Mutating a nanobody against a Deinococcus DcrB-related protein

Target, a DcrB-related protein from Deinococcus (possibly a single domain): MTTQYRPAFRLLTLSSLLLSAAALAYTDATDGFSVTAPTGWKQSSYPGTSVVFLAPKTVSAFNPNINVLVQAVPAGVTLKDYDAVTLDQITKLITDGKLISKKAVTLDGLKATQLNYTGRQGQYKLYFTQTYALVGKKAYVLTGTTIQGQQAALQPVMDGFVGAFKAKR

Starting nanobody: QVQLVESGGGLVQPGGSLRLSCVDSRSISSYYVNNWYRQAPGKERELVAALNVFGVTKYADSVKGRFTISRDNAKNTVYLQMRDLKPEDTAVYYCNLFLPWVGEEYPWGQGTQVTVSS

Modelled complex:
Amino acid sequence: MTTQYRPAFRLLTLSSLLLSAAALAYTDATDGFSVTAPTGWKQSSYPGTSVVFLAPKTVSAFNPNINVLVQAVPAGVTLKDYDAVTLDQITKLITDGKLISKKAVTLDGLKATQLNYTGRQGQYKLYFTQTYALVGKKAYVLTGTTIQGQQAALQPVMDGFVGAFKAKR
Amino acid sequence: QVQLVESGGGLVQPGGSLRLSCVDSRSISSYYVNNWYRQAPGKERELVAALNVFGVTKYADSVKGRFTISRDNAKNTVYLQMRDLKPEDTAVYYCNLFLPWVGEEYPWGQGTQVTVSS
Repeated sequence: MTTQYRPAFRLLTLSSLLLSAAALAYTDATDGFSVTAPTGWKQSSYPGTSVVFLAPKTVSAFNPNINVLVQAVPAGVTLKDYDAVTLDQITKLITDGKLISKKAVTLDGLKATQLNYTGRQGQYKLYFTQTYALVGKKAYVLTGTTIQGQQAALQPVMDGFVGAFKAKR
Repeated sequence: QVQLVESGGGLVQPGGSLRLSCVDSRSISSYYVNNWYRQAPGKERELVAALNVFGVTKYADSVKGRFTISRDNAKNTVYLQMRDLKPEDTAVYYCNLFLPWVGEEYPWGQGTQVTVSS
């Protein structure tokens, strides 16, 4: 046990060793995955996603967030097919959508694609970092979003989130 | 500016059929998840059917086997074919578009009334 603590300095005078906060696991039995909540981020929900985590502080009134989406795909859809659909969505649906980079990566040992792109949503100029892989008839899609110019703050949190992701096989 | 226009509702007897249409003015619905929702008086809006960008469909248990969602890309139209209609299917039906990984929903249309009564 790590013996580290900081008792509240209020009405109690007990001294004890601070314990590091345990990372909060999220397991989604329905969609077949688990992740670890980024430290200090709050779990939330949004229709169509399995889970959303909100940053502890807003940036220019925008709440940076990371979400997990699980999408059904028919048999025979490849990662390359999925790439093509996603790139079309970026250019057709995202206002001022612009691909910054596309990288071959892994997600829980699976071949995966990382897309980094920008766009605009109302007054917000946004940066997106998205990693996805296909397992059977599912696509697991992990997306981090923040204000353009703040991606350096988001990316390490997103990388840790991606690194902790586990898909049920 | 995208507008969704629902049509095809009406009054029908139990056991009847209707086909609802949702027309997308900017021809972008094929890049979204396309949903049909319904809302009966005094109830919350509920998802009835969904069609994702890969052609995979999902249905509420209450309509499985009776309702079919489909898309005609040439007409920029999403359909909800309803068969074997029951009084409990009476509601205003709405289509919407959803881009799941961004988390934003498209604005709702005005809806189309379906009334099933003897």

The site spans a helical stretch of the target, including V85, D88, Q89, K92 and L93, and neighboring strands and loops. The binder's CDR1 lies against the helix, CDR2 covers target A72, V73 and P74, and CDR3 reaches from target Y46 across L69 to Y117. Numbering is sequential along each chain, with no antibody scheme applied.

All structures here, and all verdicts on binding, are computed rather than measured. Each variant is built on the baseline, the best design so far, and replaces it only by outperforming it.

1. With V53F+E104L, the binder is predicted to perform like the baseline. F53 keeps the contact with target V85 and adds Q71. Whereas E104 only grazed the target, L104 packs against I94, Q121, L126 and F128 and forms a backbone hydrogen bond to Y46. However, the pose shifts, and binder Y31 loses its contacts with target D88, Q89 and K92. Gains and losses appear to cancel, and neither mutation is kept.

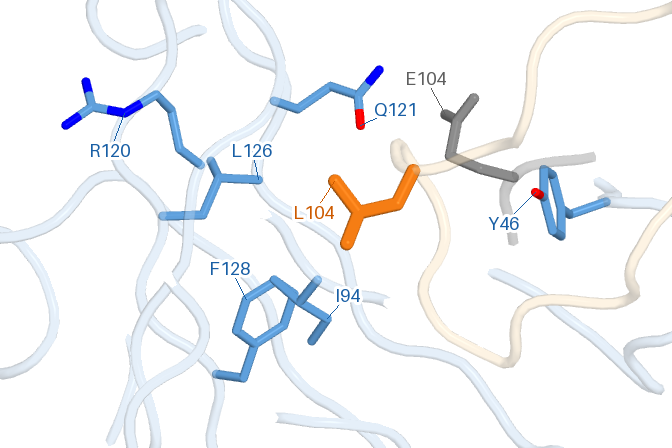
E104L near target Y46, I94, Q121, L126 and F128, with the old side chain gray, the new one orange and target residues blue. The close-ups each come from a single predicted structure, whose polar contacts are dashed; only those that persist from model to model count as bonds in the text.

2. N52I is a large predicted setback. In CDR2, N52 hydrogen-bonds to the backbone of target A72. Isoleucine is similar in size but has no polar group to make that bond, and the variant cannot be placed on the target with confidence.

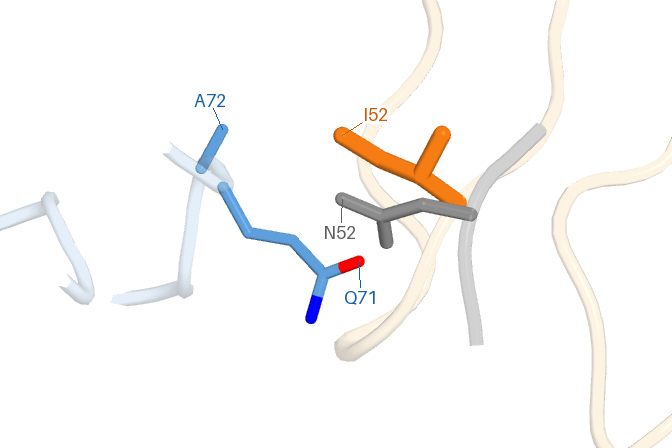
N52I beside target Q71 and A72, with the variant laid onto the earlier pose.

3. The computed effect of G103N on binding is detrimental. G103, in CDR3, forms a backbone hydrogen bond to target Y46, whereas N103 only packs against that residue. Binder I28 also loses target L93, and binder W101 loses L69. The asparagine may be too large for the loop to sit as before.

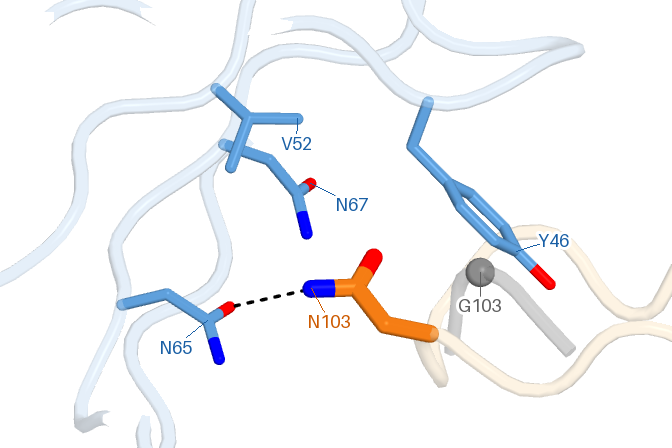
G103N with target Y46, V52, N65 and N67.

4. With Y31F+F54D+V102I, the binder is predicted to fall far below the baseline. No reliable pose emerges. Y31 lay along the target helix and V102 made little contact, while F54 covered a largely hydrophobic patch of target V73, P74, V77, Y82 and V85. A charged aspartate on that patch is the likeliest cause, though the mutations are not tested separately.

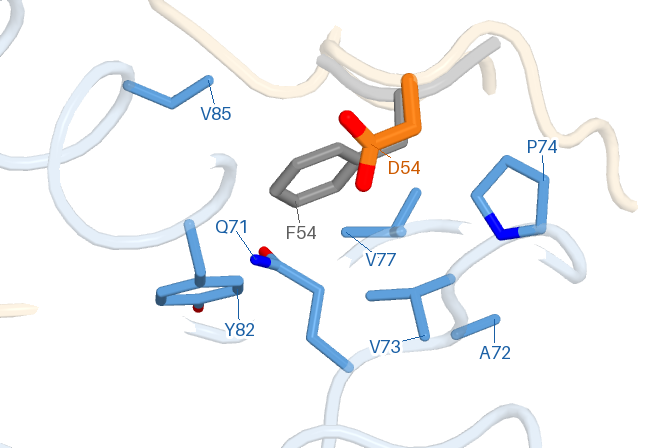
F54D near target V73, P74, V77, Y82 and V85, with the variant laid onto the earlier pose.

5. V33E+W101F is a predicted improvement and becomes the baseline. Position 33 has no steady target contact before or after. At the tip of CDR3, F101 keeps tryptophan's packing against target Q89, Y117 and Q130, gives up L69 and I94, and gains a backbone hydrogen bond to T143. Binder F54 now reaches target Q71, and binder L99 reaches Q89. The smaller ring may seat better, but an indirect contribution from E33 cannot be excluded.

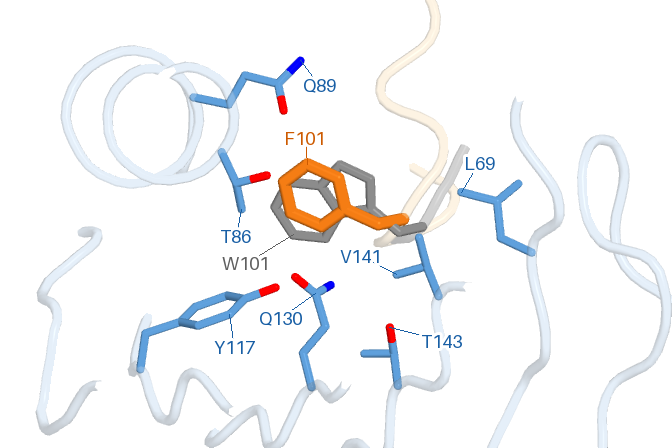
W101F among target L69, Q89, Y117, Q130 and T143.

6. The predicted effect of Y31L+N52M+P100W is strongly detrimental. The complex has no dependable pose. Methionine removes the amide that bonded to target A72, leucine removes the tyrosine that now hydrogen-bonds to target K92, and a bulky tryptophan replaces the proline resting on target L69. The earlier result at position 52 suggests that N52M could be enough to explain the loss.

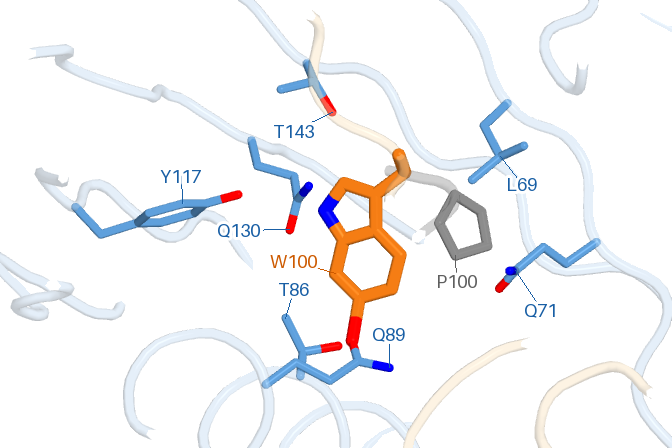
P100W with target L69, Q71, Q89 and Y117.

7. With G103A, the binder is expected to match the baseline, which stays in place. Although the pose shifts, A103 preserves the backbone hydrogen bond to target Y46 and also packs against it. Taken with G103N, this suggests that a small side chain is tolerated because it leaves that bond intact.

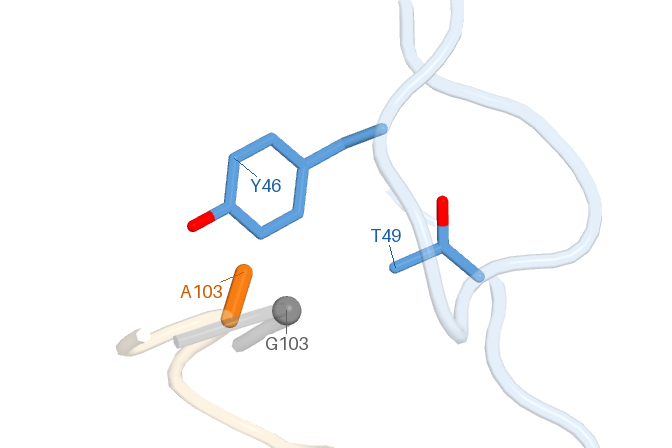
G103A beside target Y46 and T49, with the old binder laid onto the new pose.

8. N52G amounts to a large setback in predicted binding. Glycine has no side chain to reach the backbone of target A72, and the binder's placement becomes uncertain. Since glycine adds no bulk, crowding alone cannot explain the losses at this position.

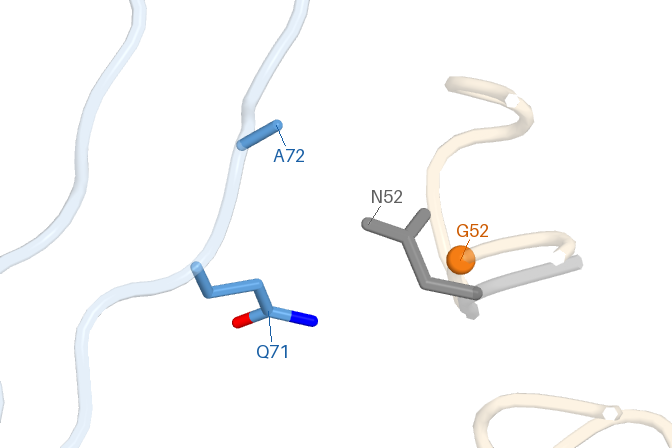
N52G beside target Q71 and A72.

9. The modelled effect of Y31R+V102A+E104K is favorable, and all three mutations are carried forward. R31 retains tyrosine's packing on target D88, K92 and L93 and its backbone hydrogen bond to Q89. It loses the hydrogen bond to K92 and lies near that residue's like charge, but forms a salt bridge with D88. A102 trades packing on target F128 for a backbone hydrogen bond to Q121, and K104 only brushes target L93 and T95. The salt bridge is a plausible source of the gain, though no variant isolates it.

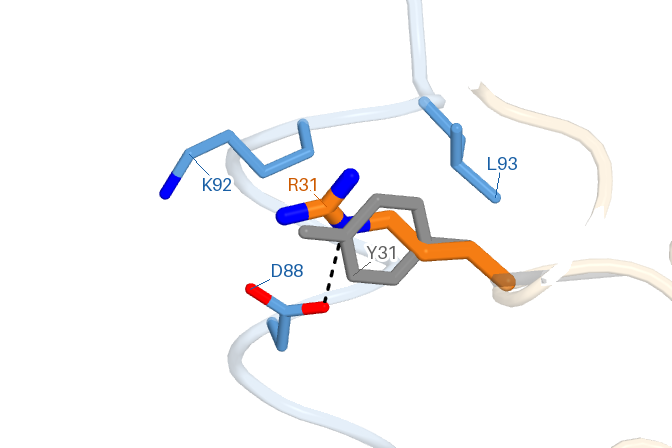
Y31R against target D88, K92 and L93.

10. With N52T, the binder is predicted to underperform the baseline by a wide margin. Threonine is polar, yet it only grazes target Q71 and A72, and the hydrogen bond is gone. Polarity alone seems insufficient: the position apparently needs the reach and geometry of asparagine's amide.

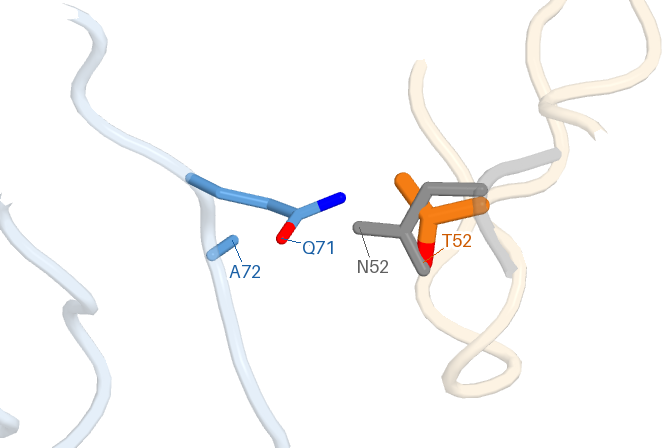
N52T beside target Q71 and A72.

11. R31W+V53W+F98H is a major predicted setback. The modelling settles on no trustworthy pose. W31 cannot form the salt bridge with target D88, W53 puts a large ring where valine met target V85, and H98 replaces the phenylalanine touching target G48. Two tryptophans may crowd the helix, but the blame cannot be assigned to one mutation.

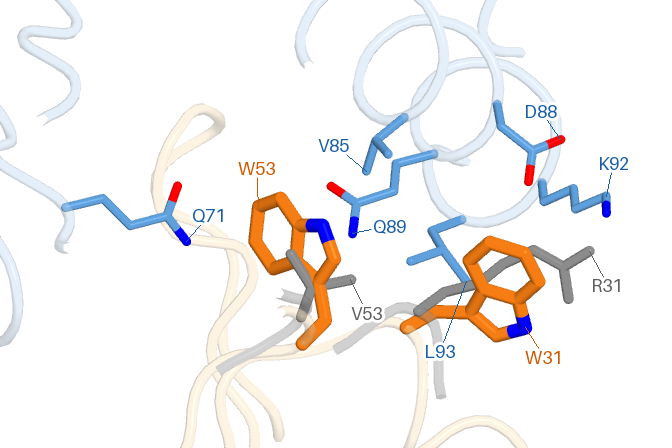
R31W and V53W with target V85, D88, Q89, K92 and L93.

12. The expected effect of L99V+P100V+F101L on binding is sharply detrimental. V99 keeps target L93 but loses Q89, and V100 still touches L69. L101 retains target Q89 and I90 and adds I94, but loses Y117 and Q130. All three replacements are hydrophobic, so shape probably matters here, perhaps along with the stiffness that proline gives CDR3.

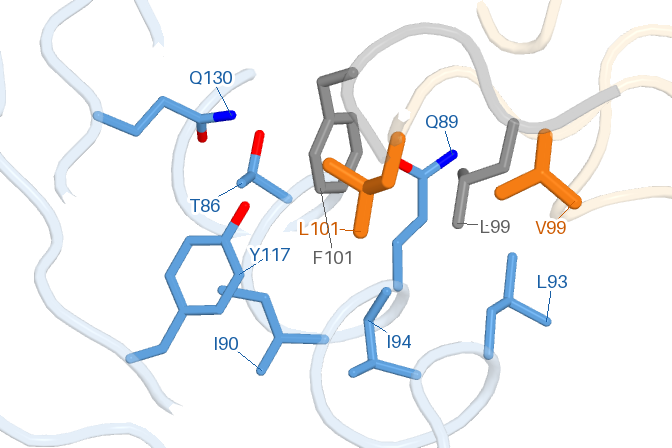
F101L and L99V with target Q89, I90, L93, I94, Y117 and Q130.

13. With R31Y+F98G+L99G, the binder is predicted to underperform the baseline. Restoring tyrosine removes the salt bridge and packing with target D88. G98 loses target G48, while G99 gives up Q89 and L93 and merely skims L69. The pose shifts, and new contacts from binder P100 and F101 do not compensate. Adjacent glycines may also loosen the loop.

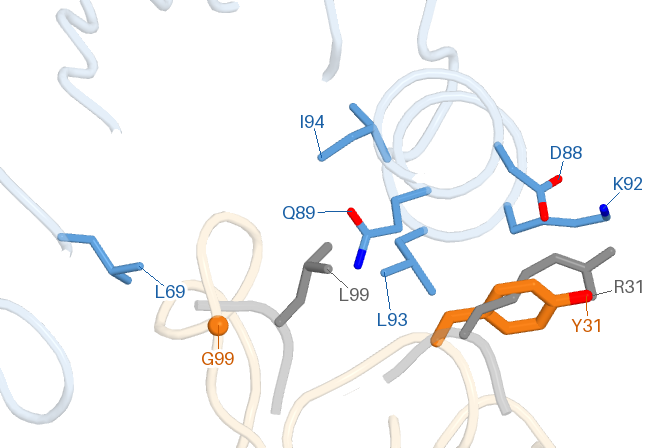
R31Y and L99G with target L69, D88, Q89, K92 and L93.

14. Y32R+L99G comes out as a large predicted setback. R32 packs on target L93 as tyrosine did, but G99 has no steady contact. In the shifted pose, binder R31 stops packing on target D88, P100 leaves L69 and F101 leaves Q89, despite some new CDR3 contacts. Both variants containing L99G shift, which suggests that the leucine helps hold the binder in place.

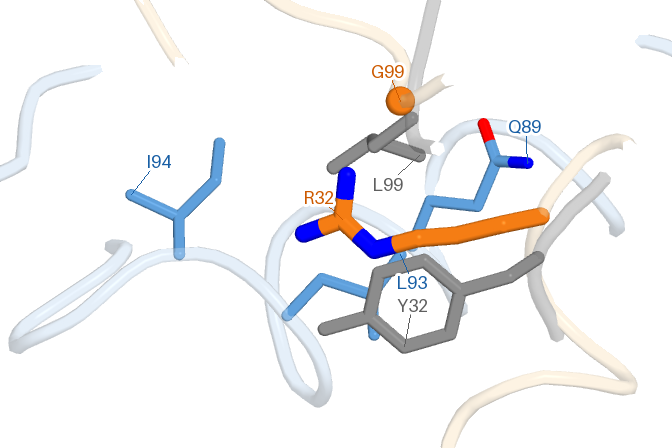
L99G and Y32R near target Q89, L93 and I94.

15. The computed effect of Y32L is strongly favorable, making this variant the baseline. In CDR1, L32 packs on target L93 just as Y32 did, so the contacts do not explain the size of the gain. A smaller, wholly nonpolar side chain may simply fit that leucine better.

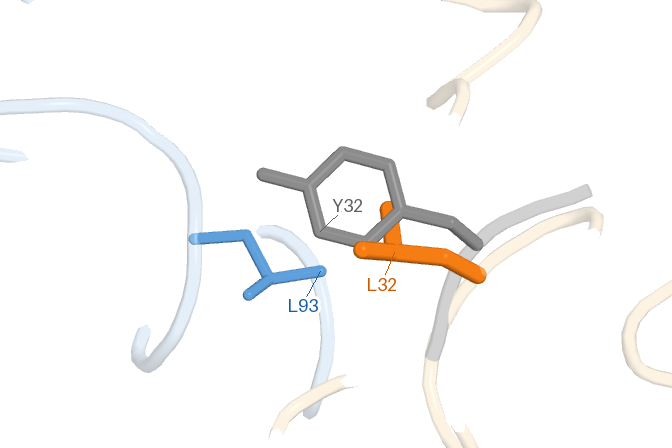
Y32L against target L93.

16. With E105R, the binder is predicted to perform like the baseline, and the mutation is not kept. E105 has no steady target contact, and R105 only grazes target P47. Reversing the charge probably matters little at this edge of CDR3.

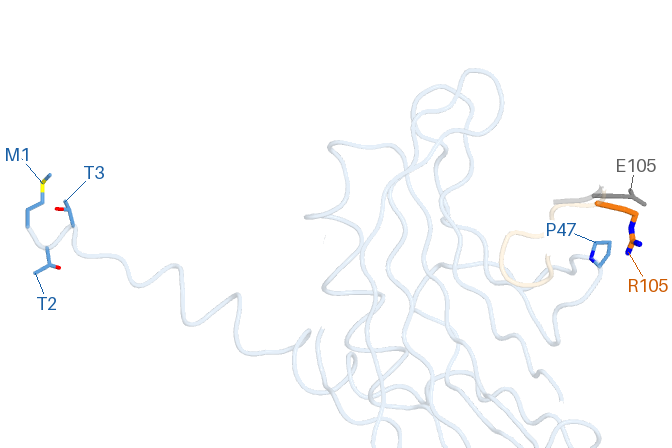
E105R with target M1, T2, T3 and P47.

The best design is variant 15, carrying Y31R+Y32L+V33E+W101F+V102A+E104K. It is predicted to bind far better than the starting nanobody, with a confidently modelled interface.

Final nanobody: QVQLVESGGGLVQPGGSLRLSCVDSRSISSRLENNWYRQAPGKERELVAALNVFGVTKYADSVKGRFTISRDNAKNTVYLQMRDLKPEDTAVYYCNLFLPFAGKEYPWGQGTQVTVSS

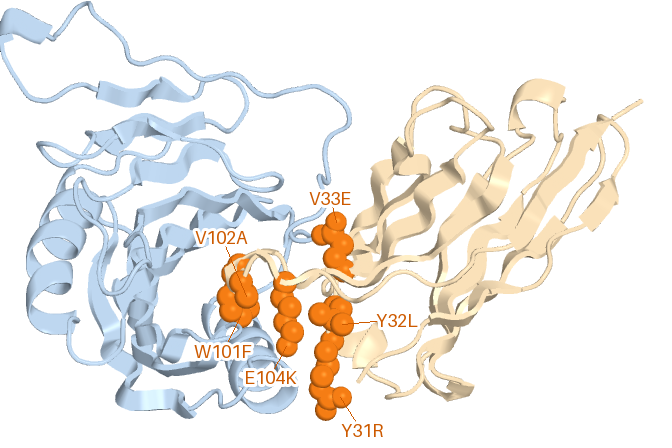
The whole final complex, with the target pale blue, the binder pale orange and side chains that differ from the start as orange spheres.

Against this target, the predictions favor a binder that surrounds the helix residue L93 with aliphatic side chains: I28, L99 and, on the clearest evidence, L32. Arginine at binder position 31 suits target D88, and phenylalanine at 101 packs against target Q89 and I90, although each arrived with other mutations. In the final model, binder P100 rests on target L69 and K104 hydrogen-bonds to the backbone of L93.

In CDR2, the predictions favor asparagine at 52 for its bond to the backbone of target A72, with hydrophobic V53, F54 and V56 covering the surface from A72 to V85. They argue most clearly against replacing N52, and also against going beyond a small side chain at 103. On the weaker evidence of combined mutations, they disfavor a charge at 54, tryptophans at 31 and 53, and trimming or reshaping positions 99 to 101.